# Redesigning a minibinder against a DUF2087 protein

The target is a DUF2087 domain-containing protein from an unclassified Micromonospora.

Target sequence: MTRYLAADPIVNYHGTLTAWHGMFRVTNNYGTRLALRDPWGNRITCRAGSATVVDMPRLTESRAEVLLLLWNRTVGRVPDTRTRNWLLDQKLIEAVEDRDGFYRLTRLGVMAMDSVYRWHR

Starting binder: DEPEESIEFNIYNKADEDADEPVRVRISKYPNGTVVVEFDGDPLDADGDDDEGYWYIPIGGRAQRFASRDAAVAAARAALAANQ

Predicted starting complex, target first:
Amino acid sequence: MTRYLAADPIVNYHGTLTAWHGMFRVTNNYGTRLALRDPWGNRITCRAGSATVVDMPRLTESRAEVLLLLWNRTVGRVPDTRTRNWLLDQKLIEAVEDRDGFYRLTRLGVMAMDSVYRWHR
Amino acid sequence: DEPEESIEFNIYNKADEDADEPVRVRISKYPNGTVVVEFDGDPLDADGDDDEGYWYIPIGGRAQRFASRDAAVAAARAALAANQ
Repeated sequence: MTRYLAADPIVNYHGTLTAWHGMFRVTNNYGTRLALRDPWGNRITCRAGSATVVDMPRLTESRAEVLLLLWNRTVGRVPDTRTRNWLLDQKLIEAVEDRDGFYRLTRLGVMAMDSVYRWHR
Repeated sequence: DEPEESIEFNIYNKADEDADEPVRVRISKYPNGTVVVEFDGDPLDADGDDDEGYWYIPIGGRAQRFASRDAAVAAARAALAANQ
């Protein structure tokens, strides 16, 4: 039986703070307004219409642990072939040019990791 | 009088290991177009030529560095104004 981790919603912020357009985790939903946070400590309060939900892959514990390891190490190996291929297919990791066998998180992979670990609460 | 949208972020000085706390900045945009910049913390005294460190503003997963607090604030204001 596959068990998926609970995850917070990820949104693409496209509101009036144009320098901060991009993906954020929803920390609070007040209905007409949202509180958003990213893994780097930026916190946005915005209208609900300024954000669009991102369709995120669901993570098992093993998938999330690989993402967290790569977050902490910047680049790394992913020995388990099944997990590696799934993460690549979902575009959560990418191969590092010039370092055969090493991977790093994509931006989507960072947000998937944050959705379950809530890095900056 | 609630802002339409706001952003909070930290400005860091990397040069001082002896317990400089980051300055927390809030920039708020109001429906009438007014922009308010608020500082929450002990600001560093920087004239744009501060040799003691760099300021960070983590924006959209990219670290940005500025020579001074005033430069970081000016960049944030310019980013907000680009929507007008």

Every structure and binding effect described here is a computed prediction, not a measurement.

## Pro3Ala/Ile7Val

The Pro3Ala/Ile7Val candidate is predicted to be harmless, and the starting binder remains the incumbent. Ala3 keeps proline's hydrogen bond to the target's Arg33, which uses the binder's backbone. Val7, on the binder's first strand, no longer reaches target Arg43 but still rests against Leu17, Trp20 and Ile44. Covering that hydrophobic patch may be enough.

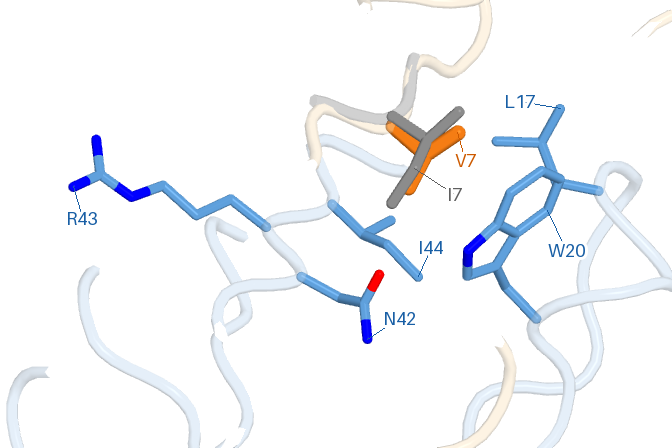
Ile7Val (old side chain gray, new orange) beside target Leu17, Trp20, Arg43 and Ile44 (blue). These views use one predicted model apiece and draw its polar contacts as dashes; a bond that most other predictions lack is treated as absent in the text.

## Glu8Ile/Gly60Ala

Glu8Ile/Gly60Ala ties with the incumbent by the score and is not kept. Ile8 preserves the backbone pairing with target Arg43 and adds side-chain packing there, while Ala60, in a loop, retains the backbone hydrogen bond to target Arg107. Elsewhere, the binder's Glu2 loses its salt bridge to target Arg33, so gains and losses may cancel.

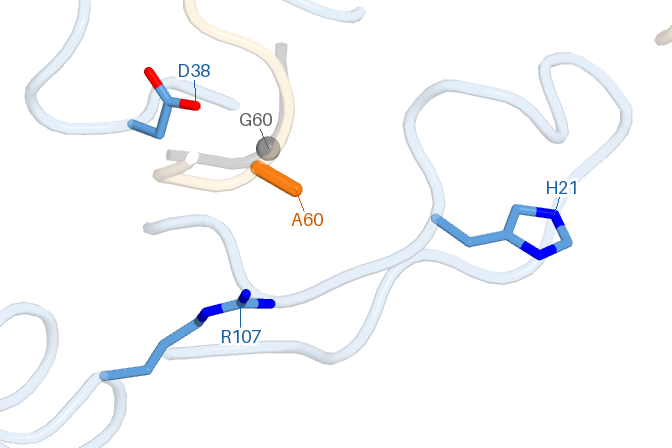
Gly60Ala with target His21, Asp38 and Arg107.

## Ser6Trp/Glu8Met

Ser6Trp/Glu8Met is also predicted to be harmless, leaving the incumbent in place. Both positions still pair with the target's strand, at Thr45 and Arg43 respectively, and Trp6 additionally leans on Thr45. Strand pairing uses main-chain atoms, which probably explains why such different side chains fit.

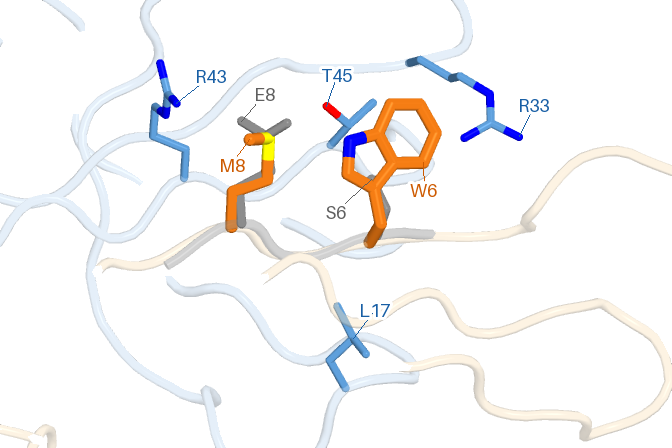
Ser6Trp/Glu8Met near target Arg33, Arg43 and Thr45.

## Lys29Arg/Gly41Glu/Ala76Val

Lys29Arg/Gly41Glu/Ala76Val is superior by the score and becomes the incumbent. On the binder's second strand, Arg29 settles against target Thr16, which lysine only grazed. Binder loop position 41 has no lasting target contact either way, and helical Val76 loses alanine's faint touch on target Trp20. Several other contacts disappear, so the interface does not readily explain the gain.

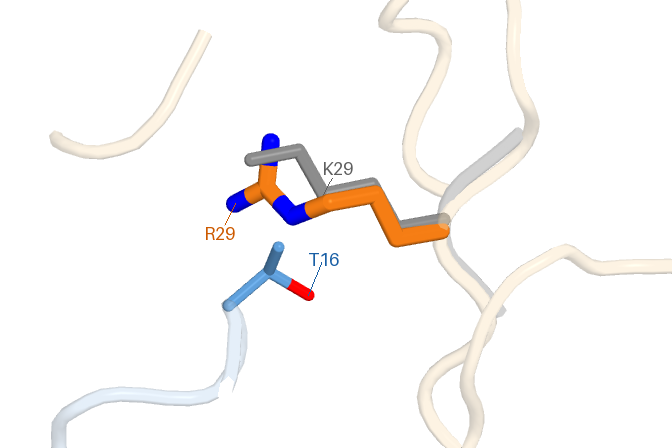
Lys29Arg beside target Thr16.

## Glu2Arg/Tyr12His/Gly60Ile

Glu2Arg/Tyr12His/Gly60Ile is predicted to be harmful and is dropped. None of the new residues holds on to the target. Position 2 loses a marginal contact with target Arg33, whose charge it now shares, position 12 leaves Arg121, and position 60 gives up its bond to Arg107. The binder's Pro58 also lets go of target Trp40 and Asn42. These losses may add up.

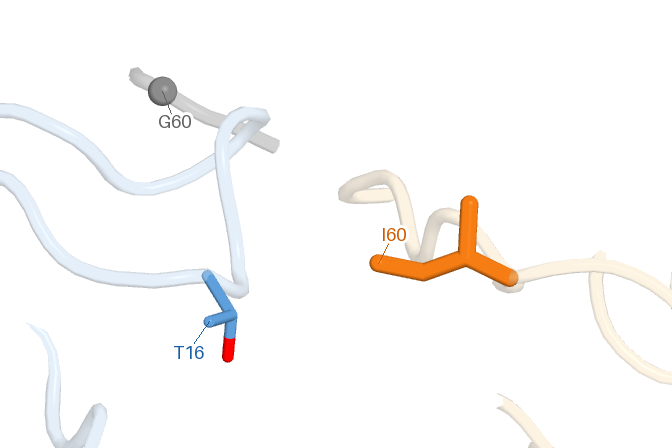
Gly60Ile and target Thr16, with the old binder laid onto the new pose.

## Glu5Asp/Phe9Tyr/Gly60Leu

By the score, Glu5Asp/Phe9Tyr/Gly60Leu is level with the incumbent, which stays. The shorter Asp5 keeps hydrogen bonds to target Tyr13, Thr16 and Ser50 but loses the Arg47 salt bridge. Tyr9 stays on target Trp20 and also reaches Asn42. Leu60 forfeits the Arg107 bond, suggesting that this link is either dispensable or compensated here.

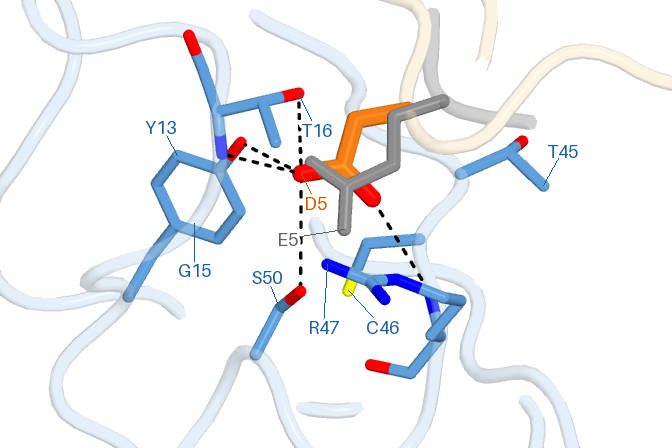
Glu5Asp among target Tyr13, Thr16, Arg47 and Ser50.

## Glu4Asp/Glu5His

Glu4Asp/Glu5His is predicted to be helpful and takes over as the incumbent. Asp4 merely brushes target Arg33 and Thr45, where glutamate bonded to Arg33 and lay along Arg47. His5 trades a hydrogen-bond network and the Arg47 salt bridge for packing on target Leu17 and Cys46.

Meanwhile, the binder's Ser6 gains a hydrogen bond to target Thr45, Ile59 meets Ala19, and Val76 meets Trp20. Charged groups are costly to strip of water, so closer packing may be worth more than the lost polar contacts.

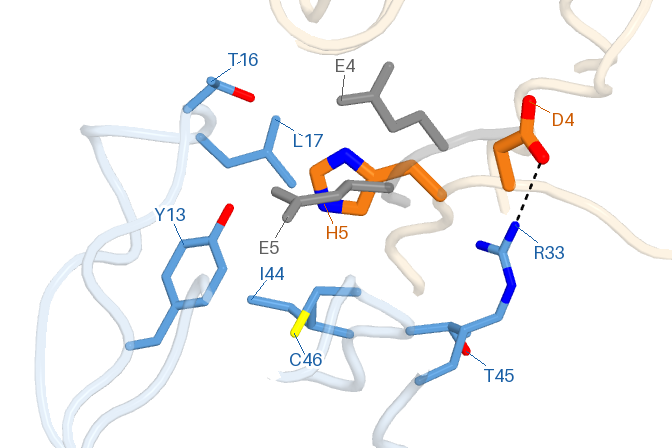
Glu4Asp/Glu5His near target Tyr13, Leu17, Arg33, Thr45 and Cys46.

## Asp4Tyr/His5Gln/Phe9Tyr

Asp4Tyr/His5Gln/Phe9Tyr is far inferior by the score and is discarded. No reliable bound structure emerges, so the new contacts are unknown. The swaps disturb both the histidine on target Leu17 and Cys46 and the phenylalanine on Trp20, and any of the three could be responsible.

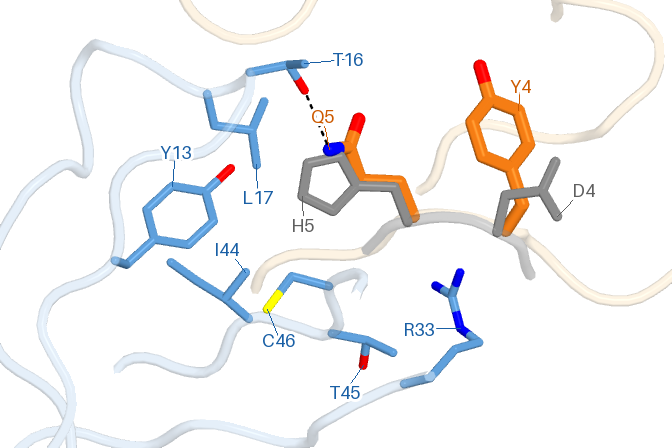
Asp4Tyr/His5Gln with target Leu17, Arg33, Thr45 and Cys46.

## Phe9Tyr/Ala79Ile

Phe9Tyr/Ala79Ile is predicted to be very harmful, so the incumbent stands. The binder's placement again becomes uncertain. Ala79 sits on the helix, just within reach of target Leu17, where isoleucine might crowd the packing. Tyr9 adds a hydroxyl to the ring that lay against target Trp20, although an earlier candidate tolerated this.

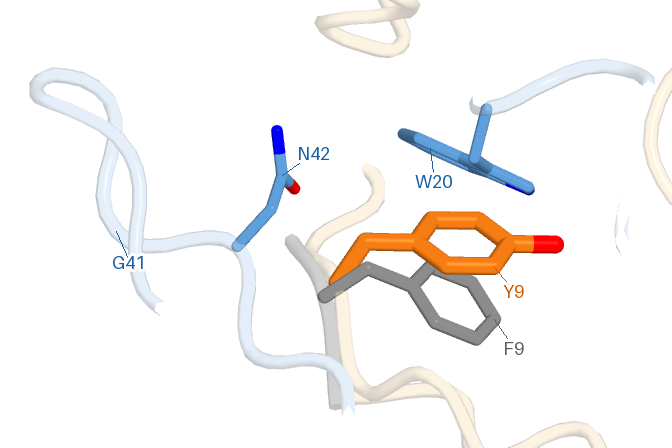
Phe9Tyr beside target Trp20, Gly41 and Asn42.

## Ser6Asp/Ile7Ser/Phe9Trp

The Ser6Asp/Ile7Ser/Phe9Trp candidate is greatly inferior by the score and is set aside, with no trustworthy complex to inspect. It replaces the serine bonded to target Thr45 and enlarges the ring beside Trp20. It also puts a small polar residue where Ile7 covered target Leu17, Trp20 and Ile44, a plausible but unproven cause.

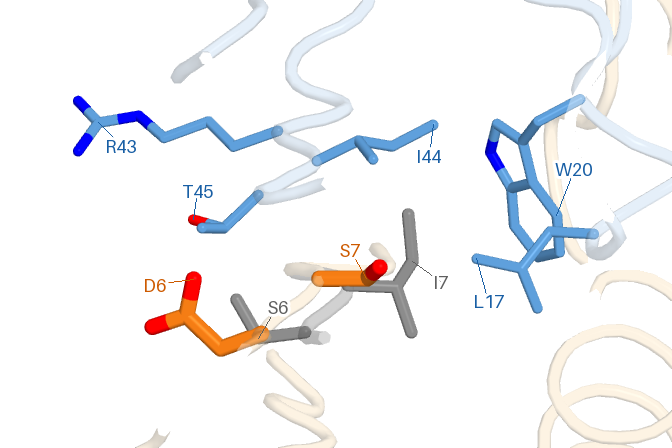
Ser6Asp/Ile7Ser laid onto the earlier design's pose, with target Leu17, Trp20, Ile44 and Thr45.

## Asp4Glu/His5Glu/Arg29Lys

Asp4Glu/His5Glu/Arg29Lys, which restores three starting residues, is predicted to be harmful and is not adopted. The glutamates form salt bridges with target Arg47, Glu5 recovers its hydrogen bonds, and Lys29 contacts target Thr16, which Arg29 had drifted from. However, the binder's Ser6 loses its extra bond to target Thr45, and Ile59 leaves Ala19. Again, a richer polar network does not appear to pay.

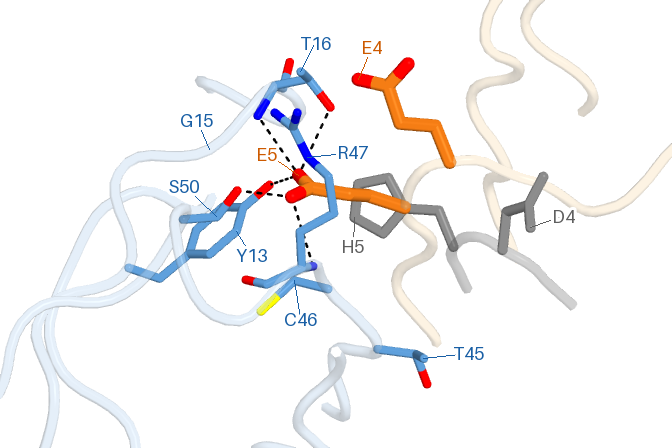
Asp4Glu/His5Glu among target Tyr13, Thr16, Arg47 and Ser50.

## Asp4Leu/Gly60Asn

Asp4Leu/Gly60Asn is inferior by the score, and the incumbent holds. Leu4 still skims target Arg33, though no longer Thr45, and Asn60 keeps the backbone bond to Arg107. Such small contact changes do not explain the decline. Losing a negative charge near the target's arginines is one possibility.

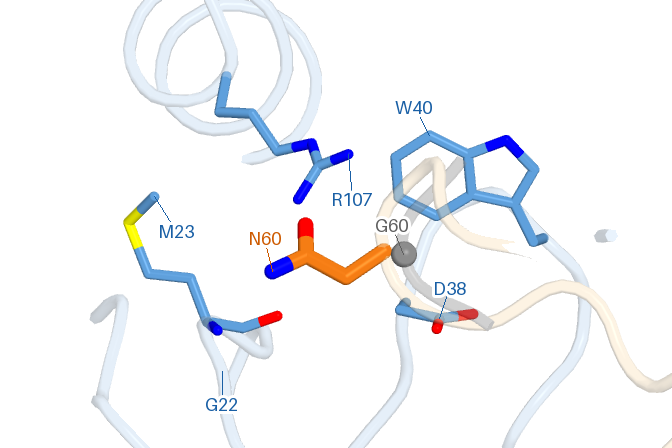
Gly60Asn near target Asp38, Trp40 and Arg107.

## His5Tyr/Asn83Lys

For His5Tyr/Asn83Lys, the predicted effect is strongly harmful, and neither swap is kept. Tyr5 abandons target Leu17 and Cys46 to lie against Arg47 and hydrogen-bond with it. Lys83, near the binder's end, rests on target Thr16 as asparagine did. The larger ring may not fit histidine's niche, though the added positive charge could also contribute.

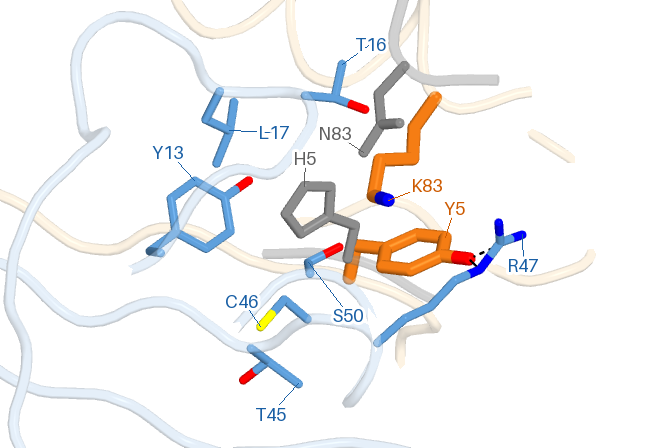
His5Tyr/Asn83Lys with target Thr16, Leu17, Cys46 and Arg47.

## Pro3Leu/Phe9Tyr

Pro3Leu/Phe9Tyr proves far inferior by the score and is rejected. It yields no dependable binding arrangement. Pro3 had only a glancing contact with target Arg33, so suspicion falls on the ring beside Trp20. Every Tyr9 candidate built on this incumbent fares badly, but each carries other swaps.

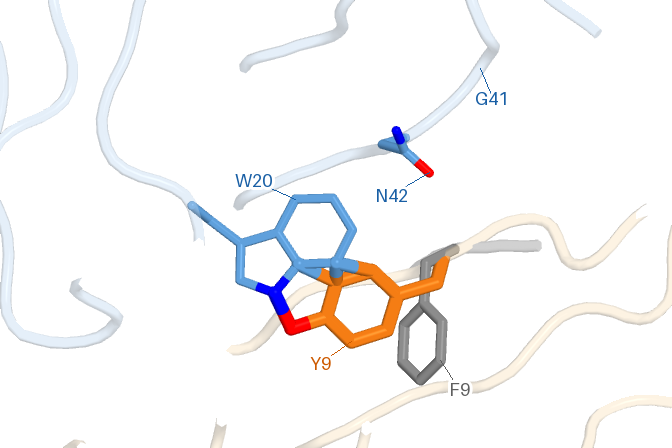
Phe9Tyr with target Trp20, Gly41 and Asn42.

## Glu8His/Gly60Met

Glu8His/Gly60Met is predicted to be severely harmful, and the incumbent is retained. The complex is too uncertain to interpret. Glu8 both paired with and packed against target Arg43, and histidine removes its complementary charge, while Met60 adds bulk near Arg107. Earlier candidates tolerated uncharged residues at 8 and leucine at 60, so neither explanation suffices alone.

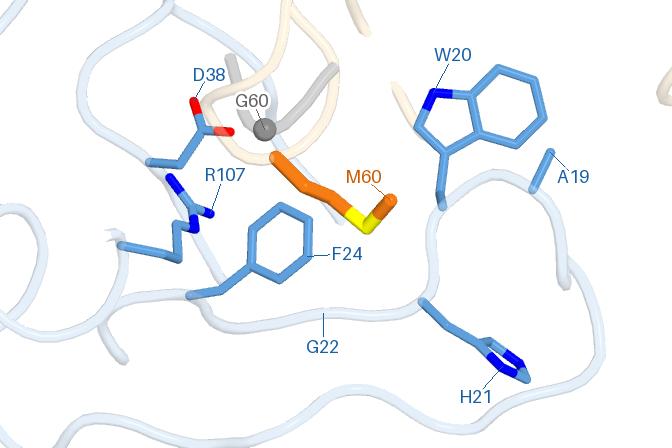
Gly60Met near target Trp20, His21, Asp38 and Arg107.

## Lys14Ala/Pro58Leu

Lys14Ala/Pro58Leu is superior by the score and becomes the incumbent. On the binder's fourth strand, Leu58 keeps the backbone bond to target Asn42 and regains packing on Trp40, which proline had lost. Loop position 14 makes no stable target contact before or after. Leucine against an indole ring is a plausible source of the gain, even as the binder's Phe9 slips off target Trp20, but removing lysine's charge may also help.

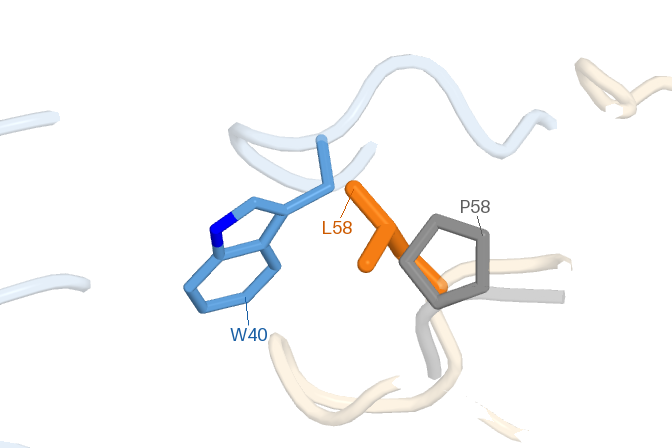
Pro58Leu beside target Trp40.

## What the target wants

The best design overall carries Glu4Asp/Glu5His/Lys14Ala/Lys29Arg/Gly41Glu/Pro58Leu/Ala76Val. It is far superior to the start by the score, with a confidently predicted interface.

Final binder: DEPDHSIEFNIYNAADEDADEPVRVRISRYPNGTVVVEFDEDPLDADGDDDEGYWYILIGGRAQRFASRDAAVAAVRAALAANQ

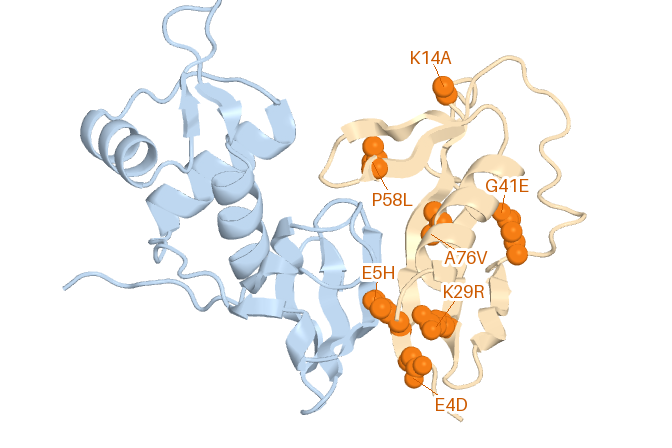
The final complex, with the target pale blue, the binder pale orange and side chains that differ from the start as orange spheres.

The predictions favor a binder strand whose positions 6 and 8 pair with the backbone of target Thr45 and Arg43. Their side chains can vary, though Ser6 offers an additional hydrogen bond. Between them, position 7 suits a branched hydrophobic residue covering target Leu17, Trp20 and Ile44. The binder's Ile57, Ile59, Val76 and Leu80 extend that nonpolar cover, and Leu58 reaches target Trp40.

At the strand's start, the models prefer Asp4 with His5, which finally sits against target Tyr13 and Leu17, over glutamates bridging to Arg47. Phenylalanine at binder position 9 and glycine at 60 look the safest choices. Tyrosine at 5, serine at 7 and extra bulk at 79 are best avoided, although each was tried only alongside other swaps.